A phenylalanine on a loop was the most distinctive residue of this site on carbon monoxide dehydrogenase from Acidobacteriota. With the methionine beside it, it offered a hydrophobic surface, while a nearby, mostly helical stretch presented an arginine, a glycine and a leucine. The binder was a 64-residue minibinder with three helices.

Target sequence: MALHASGDIAVDVPPDEAFAFLQDPHRLARCIPGCRDLREIGPNRYTATLTSRVAFMTLSFKVTIEIVRIDPPHGIEAAITGDAVGLAGHVAATATVRLTPEGEHQTKVRYMTDVALTGRLGGLGEPVFRSTSAQLAREFGANLKKALEAQPTGTAA

Starting binder sequence: PPGLSPEERRELRRRAAKFLLRALSSPDEEAARKVAAIVRDFYRRNGPDPDEDDLAREVFARAR

Predicted starting complex, target first:
């Protein structure tokens, strides 16, 4: 089954500063709700555990994350694959973050994910996951805005 | 069922969650498929943000 989520935010930082943040995977991962144990396993390759509540069940996925495209200063793309912990479920996803200047000190951040779930979790259908995916997208945007706008403004040096 | 206290409703949801995870983890493919269908059909009828107490009741009523 397929699931799509997206959002956009406006942040009060220059586009180059926003792009530099995207290149820090540990800080970016802290914006992802339920993400823990991020570890680098090679160039542009990471593992992590993603945990979320879906239909009053707590589901965890062990995932591998690969940064598959870096397009300075416009954005990044990642491929994510992994398996549910303790039950038959496989996830394959793409995630993109795009940056558009909206002034010398303001950037529009658009983000989107396309997720394929297979196995028994796929049999639950998209509506089961829709509310959780929308909430995660909103929380990511809020976390990203807070993190970006809390940075020192001297990054131009 | 009518007359459940808030605590009783929370316990029902907790038991339903455990039942769903056990069924979806079972080596019995037919049992897992039936339970997945119950949940899928419930969300299809009620939308993405259904009343979780109603879902718990549906799971127990139909999974037996």
């Amino acid at each position: 089954m397929a699931l799509h989520a997206s959002g956009d935010i406006a942040v009060d930082v220059p586009p180059d500063e926003a792009f530099a943040f995207l290149q820090d995977p540990h800080r970016l991962a802290r914006c992802i709700p339920g993400c823990r144990d991020l570890r680098e396993i090679g160039p542009n390759r990471y593992t992590a555990t993603l945990t979320s509540r879906v239909a009053f069940m707590t589901l965890s996925f062990k995932v591998t994350i690969e940064i598959v495209r870096i397009d300075p200063p416009h954005g990044i793309e990642a491929a994510i694959t992994g398996d549910a912990v303790g039950l038959a479920g496989h996830v394959a996803a793409t995630a993109t973050v795009r940056l558009t200047p909206e002034g010398e000190h303001q950037t529009k951040v658009r983000y989107m994910t396309d997720v394929a779930l297979t196995g028994r979790l796929g049999g639950l259908g998209e509506p089961v996951f829709r509310s959780t995916s929308a909430q995660l997208a909103r929380e990511f945007g809020a976390n990203l805005k807070k993190a970006l706008e809390a940075q020192p403004t001297g990054t131009a040096a | 069922p009518p007359g459940l206290s808030p605590e009783e409703r929370r316990e029902l949801r907790r038991r339903a969650a455990k039942f769903l995870l056990r069924a979806l983890s079972s080596p019995d493919e037919e049992a897992a498929r039936k339970v997945a269908a119950i949940v899928r059909d419930f969300y299809r009828r009620n939308g993405p943000d259904p009343d979780e107490d109603d879902l718990a009741r549906e799971v127990f009523a139909r999974a037996r």

All structures here were modeled, so every effect on binding should be read as a prediction, not a measurement.

In the starting model, target Phe56 was surrounded by Ala16, Ala17 and Leu20 from the binder's first helix and Glu52, Leu55 and Ala56 from its third. Target Arg120 formed a salt bridge with binder Glu29 and hydrogen bonds with the binder backbone at Leu24 and Ser26. The binder's second helix ran along target Gly123, Leu124, Pro127 and Val128. Each round edited the working design, meaning the best design so far.

## Round 1: Position 63

Editing binder Ala63 to Gly left predicted binding essentially unchanged. Neither residue made a lasting contact with the target from the end of the third helix, where glycine's flexibility probably cost little. The starting sequence remained the working design.

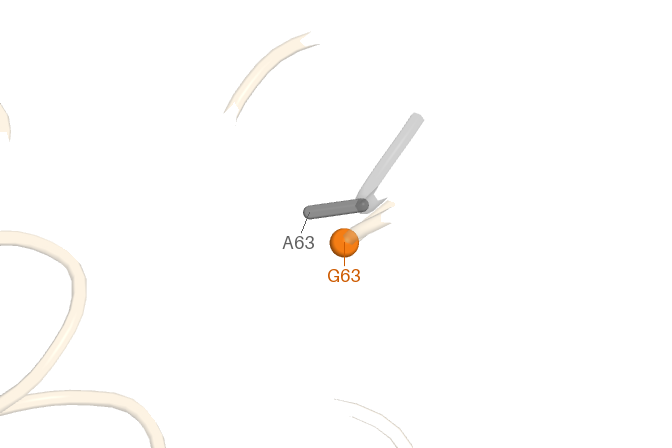
Ala63 to Gly, with no target residue near enough to draw; close-ups show old side chains in gray, new ones in orange and target residues in blue. Here and below, any dashes link polar atoms that lie close in one sampled model; a bond that most other predictions lack is treated as absent in the text.

## Round 2: Positions 16, 43 and 56

With binder Ala16 to Glu, Tyr43 to Gln and Ala56 to Thr, predicted affinity fell sharply. Both alanines had lain against target Phe56, and the tyrosine against target Ala55, Pro127 and Val128. The variant could not be placed reliably. Larger, polar neighbors may have suited the phenyl ring poorly, but no single edit could be blamed.

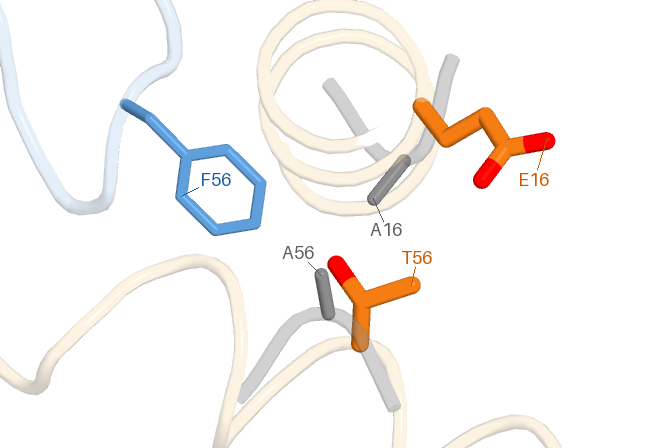
Ala16 to Glu and Ala56 to Thr beside target Phe56, overlaid on the earlier pose.

## Round 3: Position 52

Binder Glu52 to Leu brought a large predicted loss. The glutamate had paired with target Arg53 and touched target Phe56. Leucine could not form that salt bridge, which may have mattered, although the variant gave no dependable bound structure to inspect.

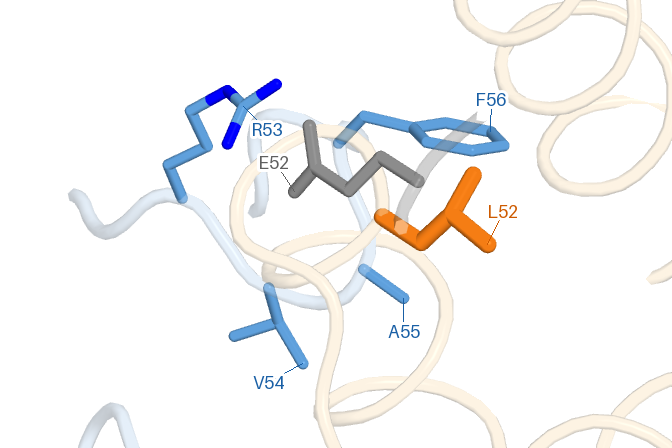
Glu52 to Leu near target Arg53, Val54, Ala55 and Phe56, overlaid on the earlier pose.

## Round 4: Positions 25, 52 and 60

Binder Ser25 to Ala, Glu52 to His and Phe60 to Leu together raised predicted affinity, and all three entered the working design. Position 25 gave up a hydrogen bond to the backbone of target Gly86 and only grazed the target. His52 rested on target Ala55 instead of Arg53 and Phe56, while position 60 stayed out of contact. Binder Arg13 newly reached target Phe56, though some contacts elsewhere lapsed.

The contacts did not clearly explain the gain. They did show that the Arg53 salt bridge was dispensable in this combination, so its loss may not have been the whole story in round 3.

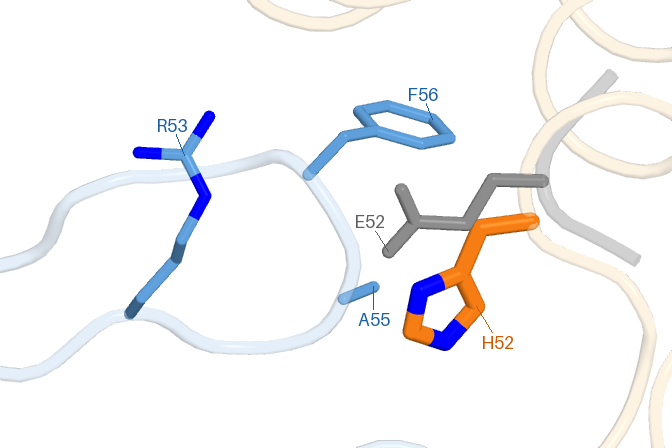
Glu52 to His with target Arg53, Ala55 and Phe56.

## Round 5: Position 20

After binder Leu20 to Phe, the design ranked far lower. The leucine had fitted against target Phe56 and Met57, and no trustworthy complex emerged for its replacement. Both side chains are hydrophobic, so the likely problem was the shape and bulk of a rigid ring.

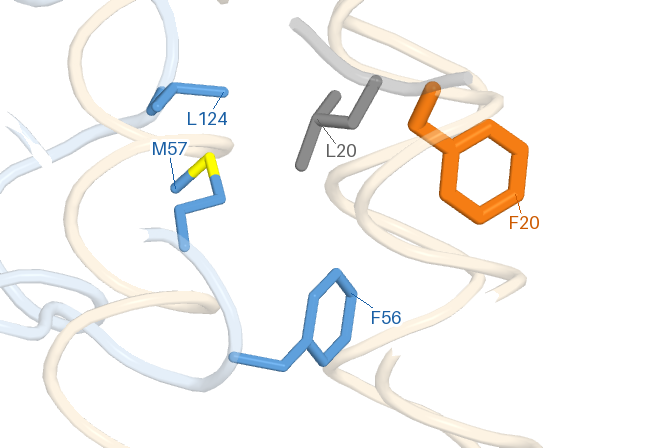
Leu20 to Phe among target Phe56, Met57 and Leu124, overlaid on the earlier pose.

## Round 6: Position 17

Changing binder Ala17 to Leu greatly reduced predicted binding. Alanine's methyl group had sat directly against target Phe56. The variant's placement was uncertain, but three extra carbons plausibly kept the first helix from approaching the ring.

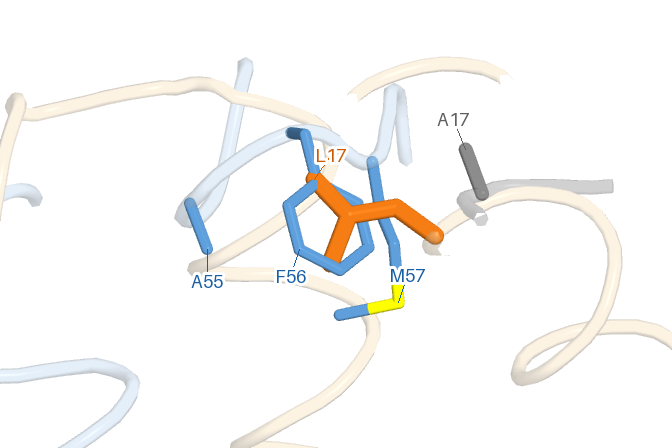
Ala17 to Leu by target Ala55, Phe56 and Met57, overlaid on the earlier pose.

## Round 7: Positions 26, 39 and 40

Binder Ser26 to Tyr, Val39 to Ile and Arg40 to Gln gave a predicted loss. Tyr26 leaned on target Ala88 and Arg120, but the backbone hydrogen bonds from binder positions 24 and 26 to Arg120 disappeared, and one formed from Pro27. Ile39 only brushed target Leu124 and Val128, where valine had packed. Gln40 kept the hydrogen bond to the target Gly123 backbone. Either the rearranged loop or the looser packing could have been responsible.

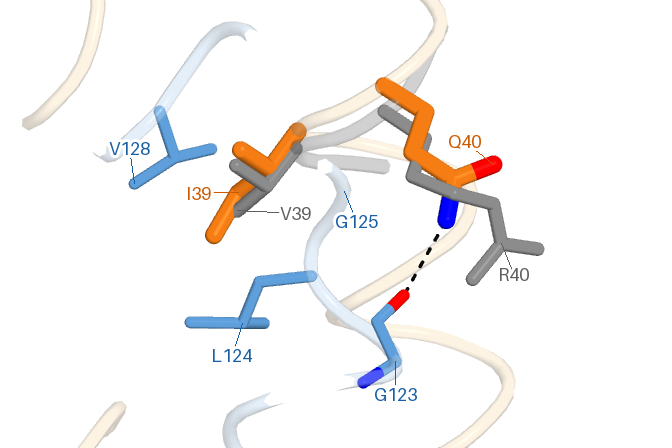
Arg40 to Gln and Val39 to Ile with target Gly123, Leu124, Gly125 and Val128.

## Round 8: Positions 26, 40 and 52

With binder Ser26 to Leu, Arg40 to Pro and His52 to Pro, predicted affinity was much lower. The old residues had engaged target Arg120, the Gly123 to Gly125 stretch and Ala55, respectively; the new contacts could not be trusted. Proline lacks the amide hydrogen that helices rely on, so placing it in two helices probably disturbed the fold.

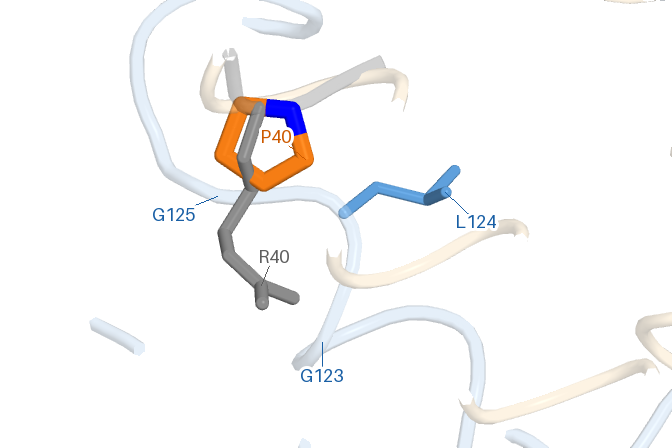
Arg40 to Pro opposite target Gly123, Leu124 and Gly125.

## Round 9: Positions 21, 25 and 32

The combination of binder Leu21 to Ser, Ala25 to Arg and Ala32 to Gly ranked lower. Ser21 lost leucine's contact with target Met57, and Gly32 scarcely reached target Arg120. Arg25 settled against target Gly86 and Leu87, and new backbone hydrogen bonds appeared elsewhere, but these apparently did not repay the lost nonpolar packing.

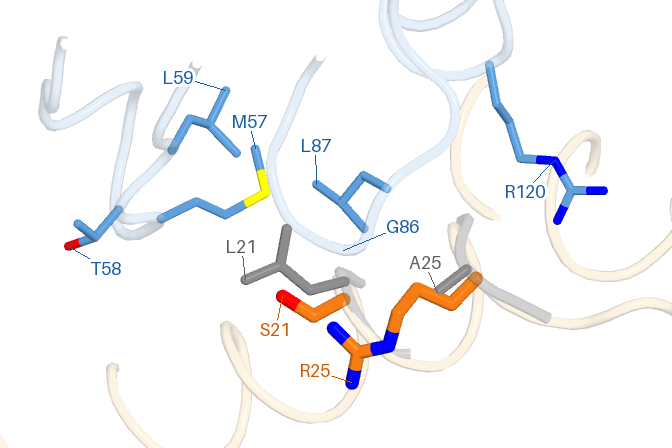
Ala25 to Arg and Leu21 to Ser near target Met57, Gly86, Leu87 and Arg120.

## Round 10: Position 36

Binder Ala36 to Gln improved predicted binding and joined the working design. From the second helix, alanine had hardly reached target Gly123 and Leu124. Glutamine lay against Gly123 and hydrogen-bonded to the backbone of target Arg120. Binder Leu24 also gained packing with Arg120, while binder Pro48 drew away from target Arg130.

A glycine leaves the neighboring backbone accessible, which probably explained why a longer side chain with an amide tip suited this spot.

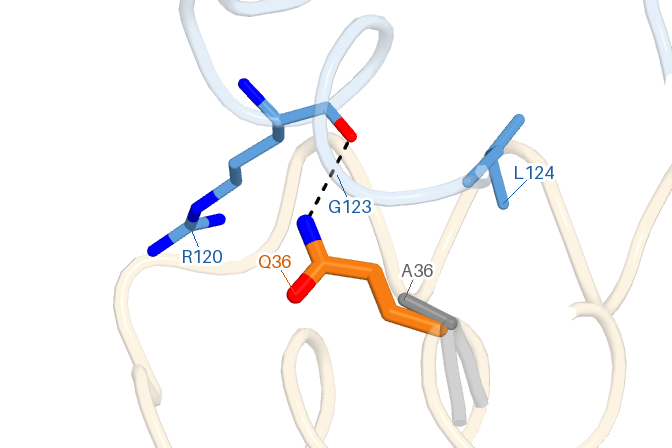
Ala36 to Gln with target Arg120, Gly123 and Leu124.

## Round 11: Position 48

When binder Pro48 was edited to Trp, predicted affinity dropped steeply. This loop proline had only skimmed target Pro127 and Arg130, so lost contacts explained little, and the variant had no well-defined placement. Proline may have shaped the turn between the second and third helices, or tryptophan may have been too large.

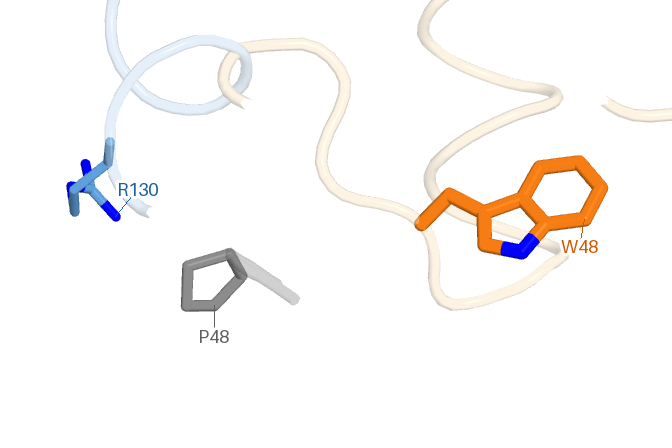
Pro48 to Trp near target Arg130, overlaid on the earlier pose.

## Round 12: Positions 29, 32 and 36

Binder Glu29 to Leu, Ala32 to Glu and Gln36 to Phe produced a large predicted loss. The salt bridge to target Arg120 moved from position 29 to 32. Phe36 covered target Arg120, Gly123 and Leu124 but could not supply glutamine's hydrogen bond, and binder Val39 lost target Val128. The interface still looked well furnished, suggesting that the placement of polar groups mattered more than added contact.

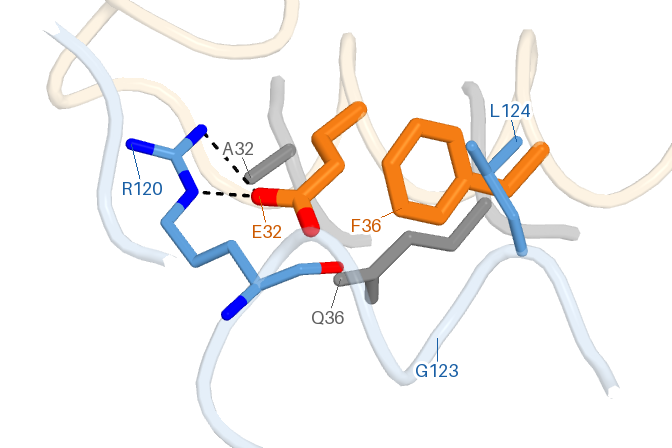
Gln36 to Phe and Ala32 to Glu with target Arg120, Gly123 and Leu124.

## Round 13: Positions 25, 36 and 40

A variant carrying binder Ala25 to His, Gln36 to Tyr and Arg40 to Leu ranked far lower. The replaced residues had met target Leu87, the Arg120 backbone and Leu124, respectively, and no reliable pose showed what followed. As in round 12, an aromatic ring displaced glutamine's amide, though neither round isolated that change.

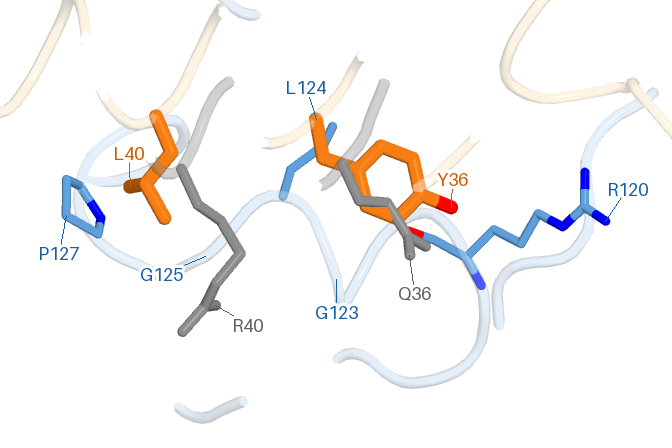
Gln36 to Tyr and Arg40 to Leu along target Arg120, Gly123, Leu124, Gly125 and Pro127.

## Round 14: Position 16

Editing binder Ala16 to Val lowered predicted affinity. Valine still touched target Phe56, and binder His52 and Pro48 gained contacts, while binder Leu24 lost its packing with target Arg120. Those shifts gave no clear explanation. Valine's branched side chain may have crowded the ring or suited the helix less well.

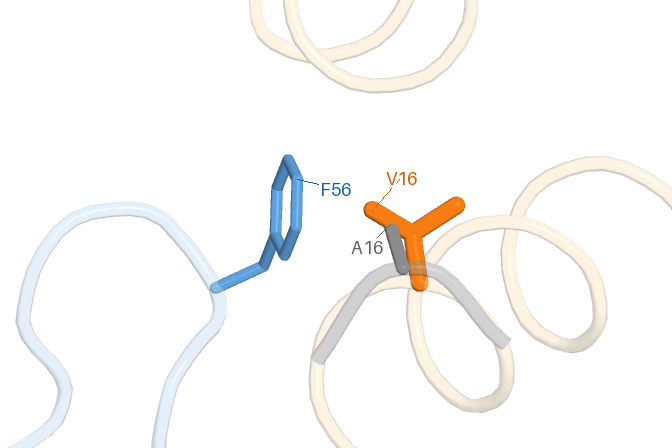
Ala16 to Val against target Phe56.

## Round 15: Position 40

With binder Arg40 to Glu, predicted binding was reduced. Arginine had lain across target Leu124, whereas glutamate made no persistent contact. The edit reversed a charge, but the visible loss was packing, so arginine's long hydrocarbon stem was probably part of its value.

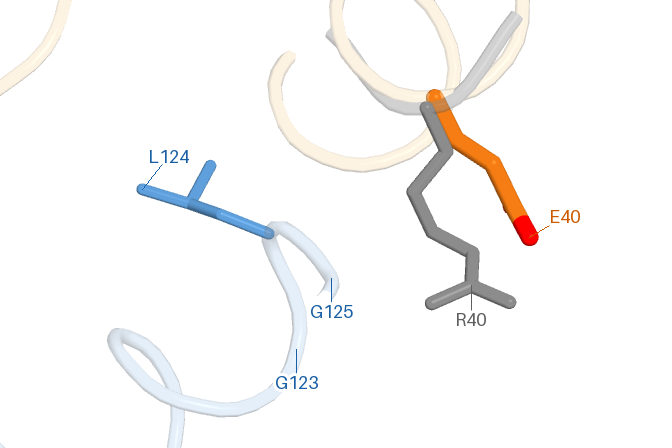
Arg40 to Glu beside target Gly123, Leu124 and Gly125.

## Round 16: Positions 38, 57 and 61

Binder Ile38 to Val, Arg57 to Ala and Ala61 to Arg yielded a predicted gain and were carried into the working design. None of these positions held a contact with the target before or after. Elsewhere, binder Leu21 gained target Leu87 and binder Val59 gained target Phe56. The helices may have settled differently, but the effect seemed indirect and could not be assigned to one edit.

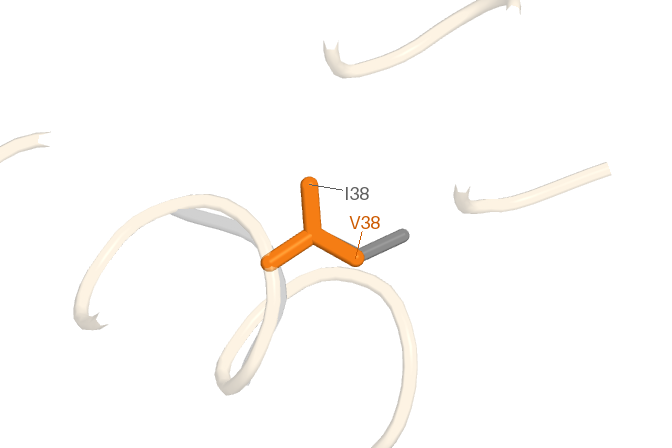
Ile38 to Val, with no target residue close enough to show.

## Round 17: Positions 16, 24 and 29

After binder Ala16 to Ile, Leu24 to Ala and Glu29 to Pro, predicted affinity fell a long way. The variant could not be positioned with confidence, and each edit offered a possible cause. Isoleucine added bulk by target Phe56, alanine removed a side chain that had met target Arg120 and Leu124, and proline eliminated the salt bridge to Arg120.

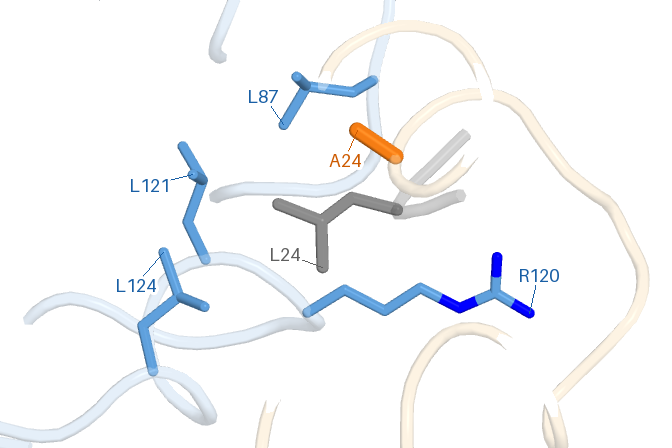
Leu24 to Ala among target Leu87, Arg120, Leu121 and Leu124, overlaid on the earlier pose.

## Round 18: Positions 16, 17 and 29

Binder Ala16 to Tyr, Ala17 to Phe and Glu29 to Gly sharply reduced predicted binding. Two rings replaced the methyl groups beside target Phe56, and target Arg120 lost its acidic partner. No credible complex was obtained, but crowding would agree with the single edits in rounds 6 and 14.

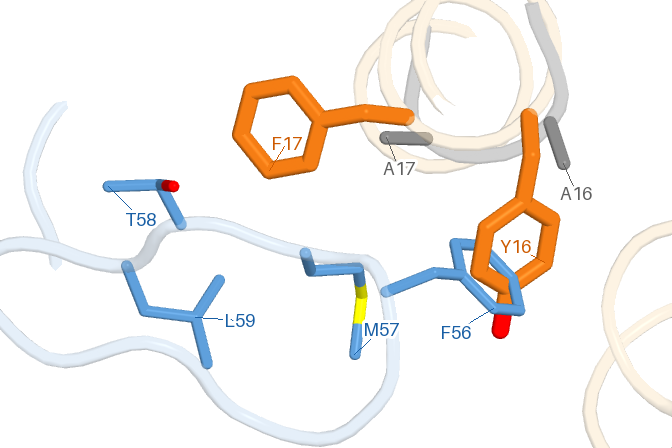
Ala17 to Phe and Ala16 to Tyr by target Phe56, Met57, Thr58 and Leu59, overlaid on the earlier pose.

## Round 19: Positions 20, 43 and 52

With binder Leu20 to Ala, Tyr43 to Arg and His52 to Leu, the design ranked much lower. Its bound arrangement was unresolved. Alanine probably left a gap at target Phe56 and Met57, and arginine brought charge toward nonpolar target Pro127 and Val128. Leucine at binder position 52, beside target Ala55, had already fared badly in round 3.

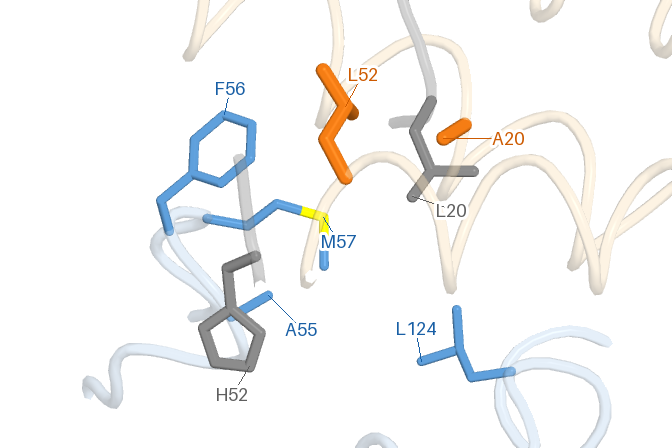
Leu20 to Ala and His52 to Leu with target Ala55, Phe56, Met57 and Leu124.

## The final design and its lessons

The best design overall came from round 16. It carried Ser25 to Ala, Ala36 to Gln, Ile38 to Val, Glu52 to His, Arg57 to Ala, Phe60 to Leu and Ala61 to Arg. It ranked far higher than the start, with a confidently modeled interface.

Final binder sequence: PPGLSPEERRELRRRAAKFLLRALASPDEEAARKVQAVVRDFYRRNGPDPDHDDLAAEVLRRAR

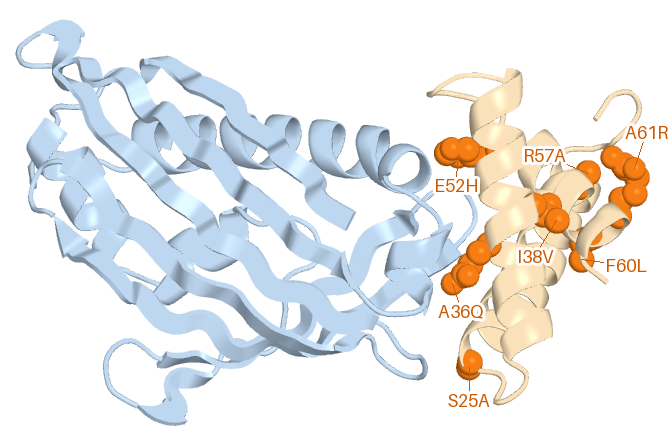
The final complex, with the target pale blue, the binder pale orange and side chains that differ from the start as orange spheres.

The predictions favored a close-fitting, mostly nonpolar pocket for target Phe56, formed by binder Arg13, Ala16, Ala17, Leu20, Leu55, Ala56 and Val59. Single edits supported small side chains at 16 and 17, and leucine over phenylalanine at 20. Alongside, binder Leu21 covered target Met57 and Leu87, and binder His52 met target Ala55.

Around target Arg120, the favored designs combined an acid at binder position 29, backbone hydrogen bonds from 24 and 26, and packing from Leu24 and Ala32. Glutamine at 36, reaching the target backbone, gave the only predicted gain traced to one edit. Binder Val39 and the long Arg40 covered target Leu124, and binder Tyr43 covered target Pro127 and Val128, although 39 and 43 were never edited alone.

The predictions argued against extra bulk around target Phe56 and, on the binder, against leucine at 52, glutamate at 40 and tryptophan in place of Pro48. With less certainty, because those edits came in groups, they also disfavored prolines in the helices, aromatic rings at 36, removing Glu29 and shortening the interface leucines.